Researcher: The target is L-dopachrome isomerase from Aphidomorpha, possibly a single domain of it: MPRLSLDTNLPASKIPLEFLSKGTDVLSDTLGKSHRFCISTVNPGLKMILGNSSEPCGLIQVTSIGSLGPEENKKHIVALTDYVHEATGIPKNKLYVQFQSNLPESTGFIGSTFHQLAIVEKGARLRKYFMP

The starting design is a 63-residue minibinder: VSRYEELEEIKKKLKEDPEKYVDQTEEVLAEFDISDKPQTKEERKLGDKVFDLYIKAKKKMKQ

Folding the sequences together gives this model.
């Protein structure tokens, strides 16, 4: 379950109407995860400072099960920082990005963990090879 | 069987008999979601369609 979140002191009126939908597209594309699995949020109007300044700033948070290795994150941080800057006008030097990898056993969907839902013996999937 | 072919098969099954295949669809979608192999654009598009059919099937069964 990929997640994109932006915390910002920008007022809600400064957040484009399409921020979440376009942000989800960027997240899906850079992580290589289906759009439908993604959740995106924005928290505008927060009391925040960065560098001892109340000028526009933001914290971008990204979580996922997989796809957040050190080399992959170099690509992700560029894509997401560029997107947020282009969409909101927040300067790139006023944006932090935080990545957090989640484990399947610690993340849930439809009342089960991903560990429970995704346990399929490779042989079970390959039995189709033997049963036309 | 490729990951794309697996998604196509479950899509077909879910269209034909949604109530029978919702549980199998959940397993296919969960594994696809957490796979350590990046999804192609074609796989993501197909996965989106499978997810949408799954949600429609679940709504129908709740009625």
């Amino acid at each position: 379950m990929p997640r994109l979140s932006l915390d910002t002191n920008l007022p809600a009126s400064k957040i484009p109407l399409e921020f979440l939908s376009k942000g989800t597209d960027v997240l899906s594309d850079t992580l290589g995860k289906s759009h439908r699995f993604c959740i995106s949020t924005v928290n505008p109007g927060l009391k925040m400072i960065l560098g001892n300044s109340s000028e526009p700033c933001g914290l971008i948070q990204v979580t996922s099960i997989g796809s957040l290795g050190p080399e992959e994150n170099k690509k992700h941080i560029v894509a997401l920082t560029d997107y947020v800057h282009e969409a909101t006008g927040i300067p790139k030097n006023k944006l932090y990005v935080q990545f957090q990898s989640n484990l399947p056993e610690s993340t849930g969907f439809i009342g089960s963990t991903f560990h429970q839902l995704a346990i399929v013996e490779k042989g079970a999937r390959l039995r189709k090879y033997f049963m036309p | 069987v490729s990951r794309y072919e697996e998604l196509e098969e479950i899509k077909k099954k879910l269209k034909e008999d949604p109530e029978k295949y919702v549980d199998q669809t959940e397993e296919v979608l969960a594994e696809f979601d957490i796979s350590d192999k990046p999804q192609t654009k074609e796989e993501r598009k197909l996965g989106d369609k499978v997810f949408d059919l799954y949600i429609k099937a679940k709504k129908k069964m709740k009625q």

How does it sit on the target?

Modeller: It has no position that can be trusted. Every structure and outcome here is a computational prediction, with no assay behind it.

Researcher: Would E26F/E27M/R44G make the binder better?

Modeller: Probably not; it looks worse than the start. Two glutamates in the binder's second helix turn hydrophobic, and its third helix loses an arginine. Neither design docks reliably, so contacts cannot explain the drop.

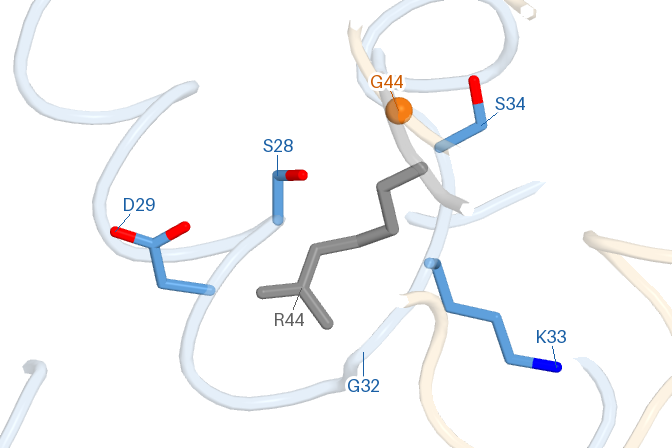
R44G near target Ser28, Asp29 and Ser34, with the old side chain gray, the new one orange and target residues blue. Throughout, dashed lines are the polar contacts of just the one model drawn; some don't hold up in repeat predictions, and the text doesn't count them.

Researcher: Does the K20E candidate outperform the running best?

Modeller: No, they are predicted to perform alike. Reversing this charge in the second helix leaves the binder's placement uncertain, and the start stays.

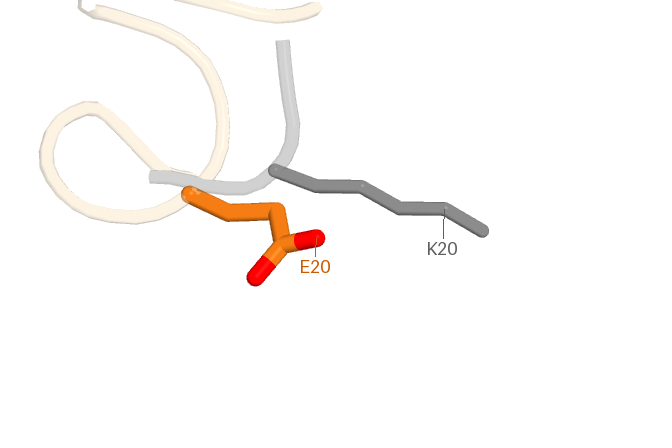
K20E, with no target residue close enough to draw.

Researcher: Is E6D/E9Y/E31I expected to enhance or reduce affinity?

Modeller: It is expected to do neither. Shortening one acid and replacing two others across the first two helices brings no settled interface.

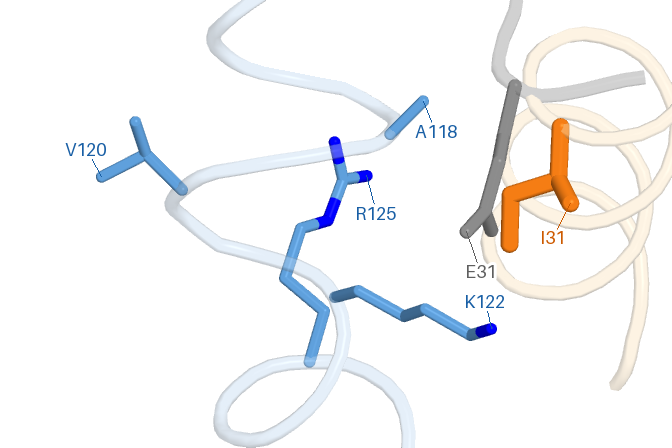
E31I with target Ala118, Val120, Lys122 and Arg125.

Researcher: What is your best estimate for A30V?

Modeller: It weakens binding, by this estimate. Valine adds branched bulk to the second helix and suits helices less than alanine, but there are no dependable contacts to confirm a cause.

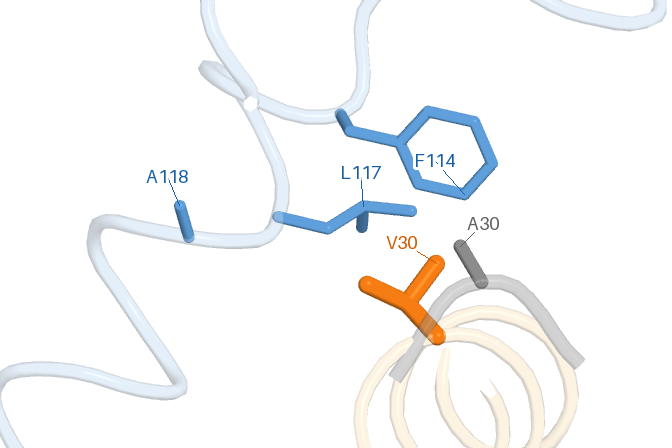
A30V with target Phe114, Leu117 and Ala118.

Researcher: Would D33N improve the binder?

Modeller: Probably not; it looks unchanged. A defined position does emerge, with binder Asn33 in the second helix hydrogen-bonding to target Met1 and Lys33 and resting against target Phe37 and Phe114. Even so, the start remains the running best.

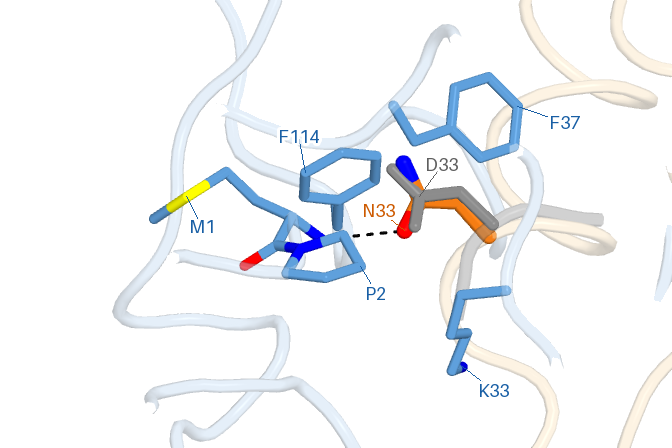
D33N with target Met1, Lys33, Phe37 and Phe114.

Researcher: Does E9D/A30L/E31L outperform the running best?

Modeller: No, it is predicted to underperform. The first helix gets a shorter acid and the second gains two leucines, but without a credible placement the cause is unclear.

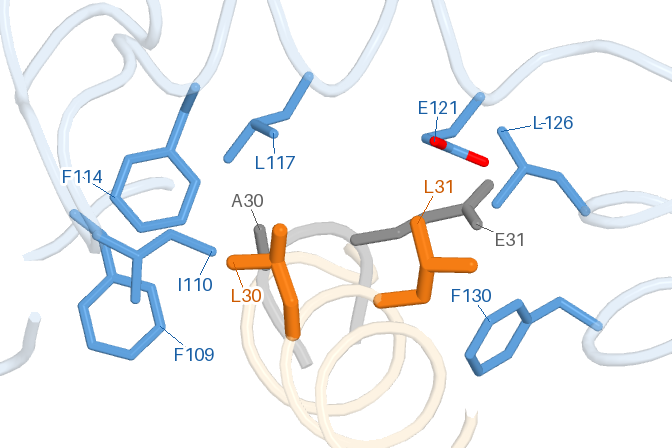
A30L and E31L with target Phe114, Leu117, Glu121 and Phe130.

Researcher: Is Q39M expected to be affinity-enhancing or affinity-reducing?

Modeller: It is expected to be strongly enhancing, and becomes the running best. The binder now settles into place, with Met39 in its loop making a backbone-to-backbone hydrogen bond to target Gly32 and lying against target Lys33 and Ser34. Flexible, nonpolar methionine may fit there better than glutamine's amide.

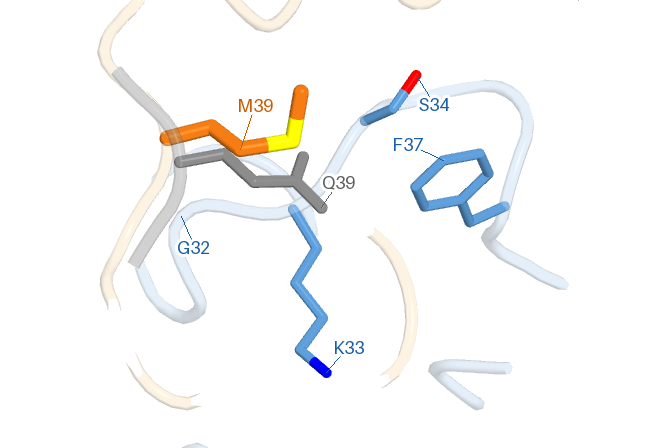
Q39M with target Gly32, Lys33, Ser34 and Phe37.

Researcher: On that background, does K20E strengthen, weaken or preserve binding?

Modeller: It preserves binding, by this estimate, and is not kept. Neither side chain makes lasting contact with the target.

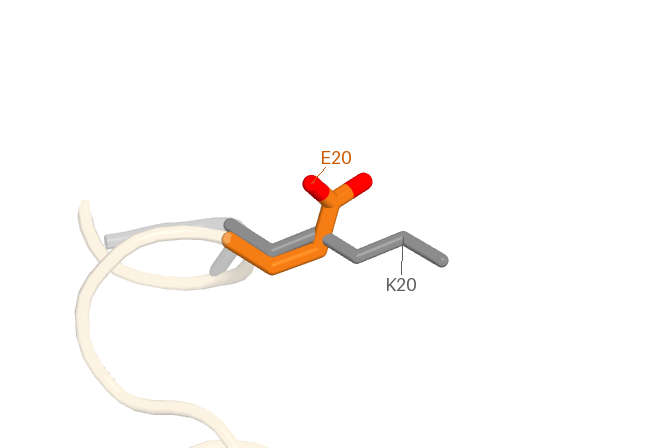
K20E, with no target residue within drawing distance.

Researcher: Would D33L make the binder better?

Modeller: Probably not; it looks far worse. Binder Asp33 hydrogen-bonds to the backbone of target Met1, which leucine's side chain cannot do, and the defined position disappears. Despite neighbouring target Phe37 and Phe114, this spot seems to need a polar group.

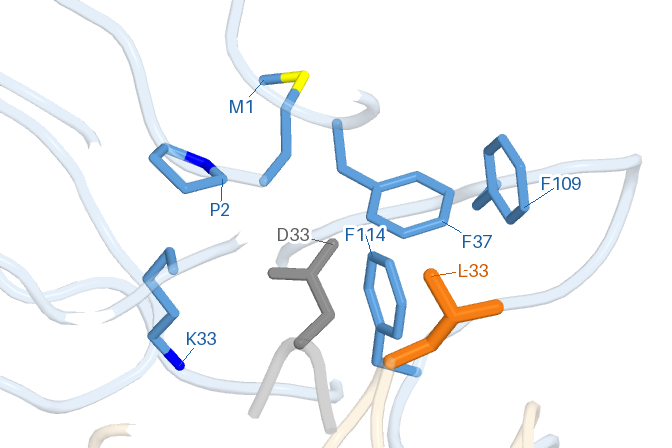
D33L with target Met1, Lys33, Phe37 and Phe114.

Researcher: Does E26P outperform the running best?

Modeller: No, it is predicted to fall far short. Binder Glu26 leans on target Ile110, whereas the proline candidate has no reliable placement. Proline lacks a backbone amide hydrogen and probably disrupts the second helix.

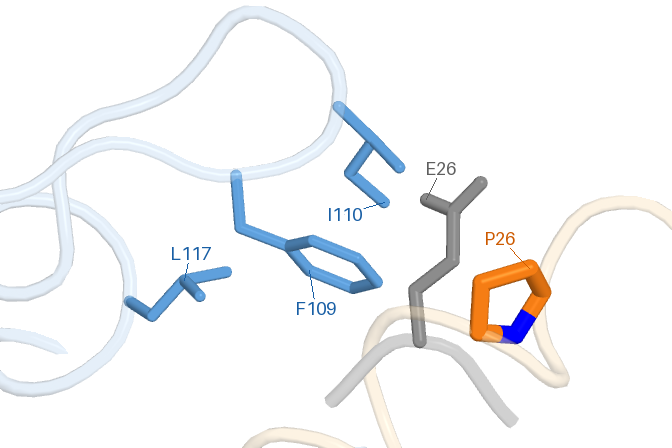
E26P with target Phe109, Ile110 and Leu117.

Researcher: Is E26W/A30H/E31L expected to enhance or reduce affinity?

Modeller: It is expected to reduce it greatly. Binder Ala30 had nestled against target Phe114, Leu117 and Ala118. Now the binder shifts: its His30 reaches target Phe37, its Trp26 leaves target Ile110 for Ser112 and Leu117, and its Leu31 cannot keep the salt bridge to target Lys122. Crowding and lost charge pairing are plausible causes, but no substitution is isolated.

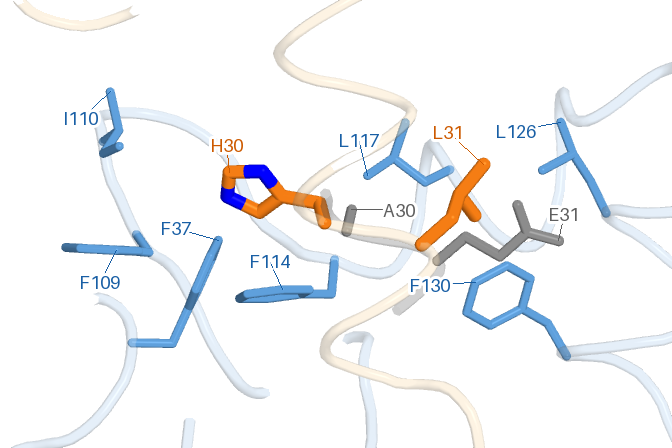
A30H and E31L with target Phe37, Phe114, Leu117 and Phe130.

Researcher: What do you estimate L29K does to binding?

Modeller: It weakens it sharply, by this estimate. Binder Leu29 rests on target Phe37, and with lysine the docking becomes uncertain. A charged side chain is probably a poor replacement in this hydrophobic contact.

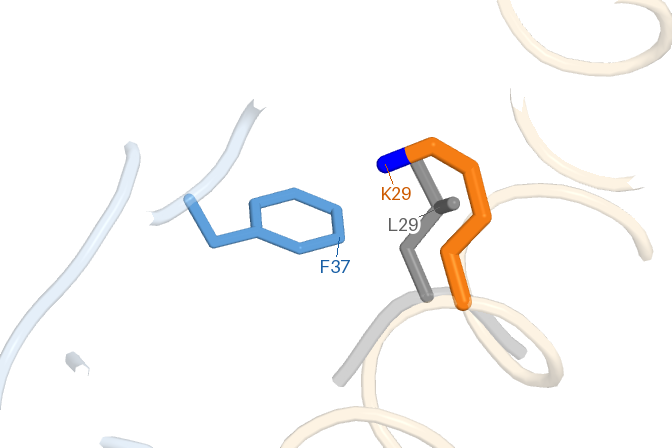
L29K with target Phe37.

Researcher: Would E26I/D33N make the binder better?

Modeller: Probably, yes, and both join Q39M in the running best. Binder Ile26 touches target Leu117 as well as Ile110, a hydrophobic match. Binder Asn33 trades target Met1 for hydrogen bonds to the backbone and side chain of target Ser34. The third helix gains contacts with target Ser28, Phe109 and Ile110, though salt bridges from binder Glu6 and Glu27 go. D33N alone was neutral on the starting design, but that does not settle the credit here.

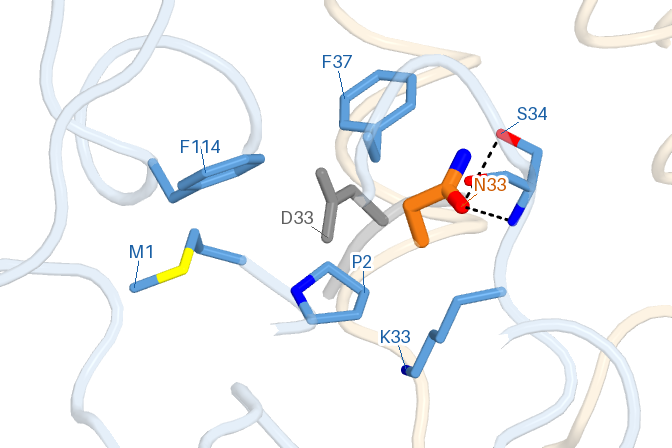
D33N with target Met1, Lys33, Ser34 and Phe37.

Researcher: Does M39Y outperform the running best?

Modeller: No, it is predicted to underperform badly. The backbone bond to target Gly32 survives, but binder Asn33 switches from target Ser34 back to Met1, and binder Tyr54 leaves target Ile110. The rigid ring may unsettle the loop, although its own contacts do not explain the loss.

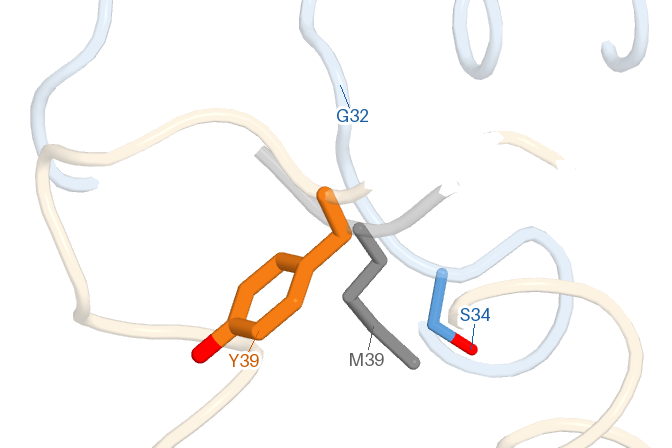
M39Y with target Gly32 and Ser34.

Researcher: Is K20E expected to enhance or reduce affinity on this background?

Modeller: It is expected to do neither, so the lysine stays. Binder Glu20 now forms a salt bridge with target Lys128, but such a pair may barely repay the cost of shedding water.

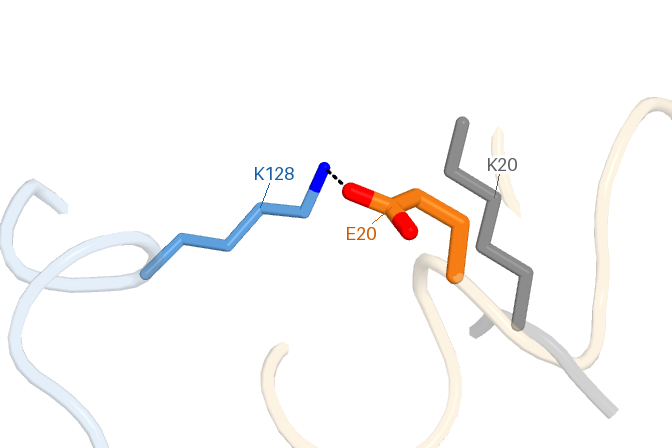
K20E with target Lys128.

Researcher: Could you estimate whether E27N/V28I/V50T strengthens, weakens or preserves binding?

Modeller: It strengthens binding, by this estimate, and all three carry forward. Binder Glu27 only rested on target Leu117; asparagine hydrogen-bonds to that residue's backbone and to target Glu121, where a neutral amide plausibly suits better than another acid. Binder Ile28 and Gln24 reach target Arg125, and binder Glu31 pairs with target Lys122. Binder position 50 makes no lasting contact either way. The individual contributions cannot be separated.

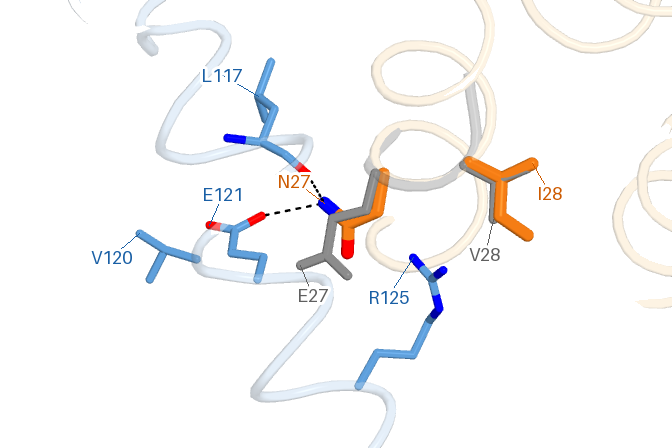
E27N and V28I with target Leu117, Val120, Glu121 and Arg125.

Researcher: Would N27Q/N33D improve the binder?

Modeller: Probably not; it looks worse. The binder's longer Gln27 loses the hydrogen bonds and only grazes the target, while its Asp33 exchanges target Ser34 for Met1. Its Glu31 also parts from target Lys122. Either substitution could be responsible.

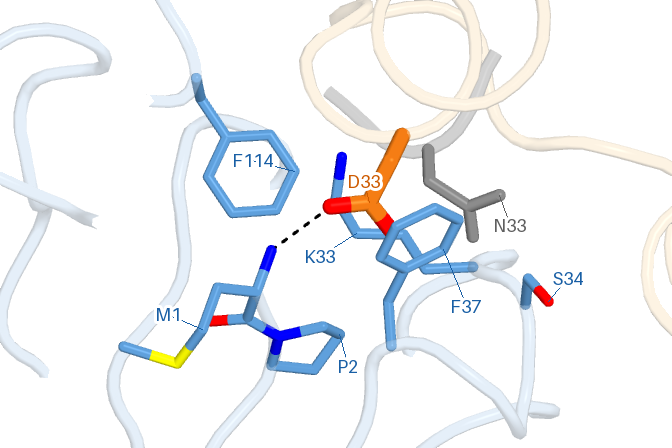
N33D with target Met1, Lys33, Ser34 and Phe37.

Researcher: Does N33L outperform the running best?

Modeller: No, it is predicted to do far worse. Leucine adds contact with target Pro2 and Phe114 but forfeits the hydrogen bonds to target Ser34, and links to target Glu121 and Lys122 also break. As with D33L, nonpolar bulk apparently cannot replace hydrogen bonding.

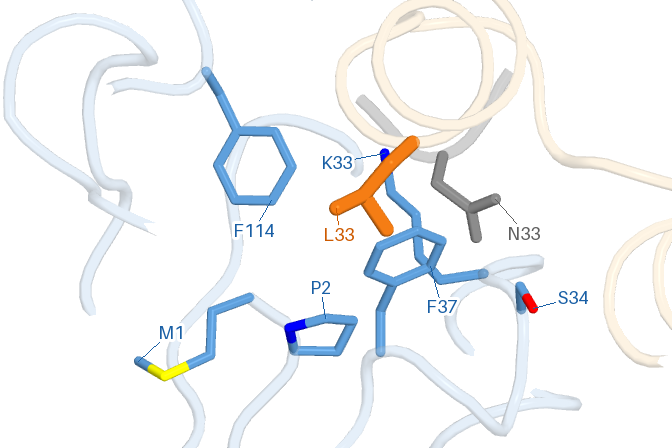
N33L with target Pro2, Ser34, Phe37 and Phe114.

Researcher: Is Q24Y/R44Y expected to enhance or reduce affinity?

Modeller: It is expected to reduce it greatly. Binder Tyr24 loses glutamine's contact with target Arg125. Binder Arg44 had a salt bridge to target Asp29 and a hydrogen bond to target Ser28; tyrosine replaces these with an uncharged hydrogen bond to that aspartate. The lost charge may matter, but the substitutions are not separated.

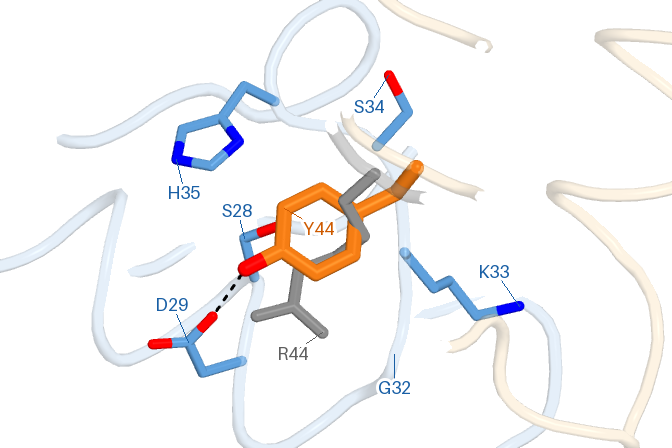
R44Y with target Ser28, Asp29, Lys33, Ser34 and His35.

Researcher: Which design is best overall?

Modeller: The one carrying E26I/E27N/V28I/D33N/Q39M/V50T, predicted to bind far better than the start and with a well-defined interface: VSRYEELEEIKKKLKEDPEKYVDQTINILAEFNISDKPMTKEERKLGDKTFDLYIKAKKKMKQ

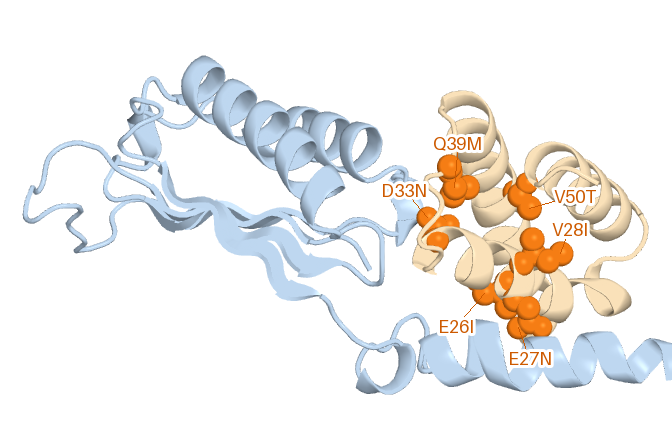
The whole final complex, with the target pale blue, the binder pale orange and side chains that differ from the start as orange spheres.

Researcher: What does this target want from a binder?

Modeller: The predictions favor a hydrophobic face on the binder's second helix, with Ile26, Leu29, a small Ala30 and Ile34 covering target Phe37, Ile110, Phe114 and Leu117. Alongside it, they favor short amides at binder positions 27 and 33, bonding to target Glu121 and Ser34 respectively. Methionine at binder loop position 39 gives the clearest single gain.

Complementary charges complete the modelled interface: binder Glu31 pairs with target Lys122 and Arg125, binder Arg44 with target Asp29, and binder Asp48 and Asp52 with target Arg36. Binder Phe51 and Tyr54 cover target Phe109 and Ile110. None of these is changed alone, so their importance is inferred from structure.

In the binder, the predictions argue against proline at 26, lysine at 29, anything as large as valine at 30, leucine at 33 and tyrosine at 39. Replacing Arg44 also looks risky, while reversing the charge at 20 offers no predicted benefit.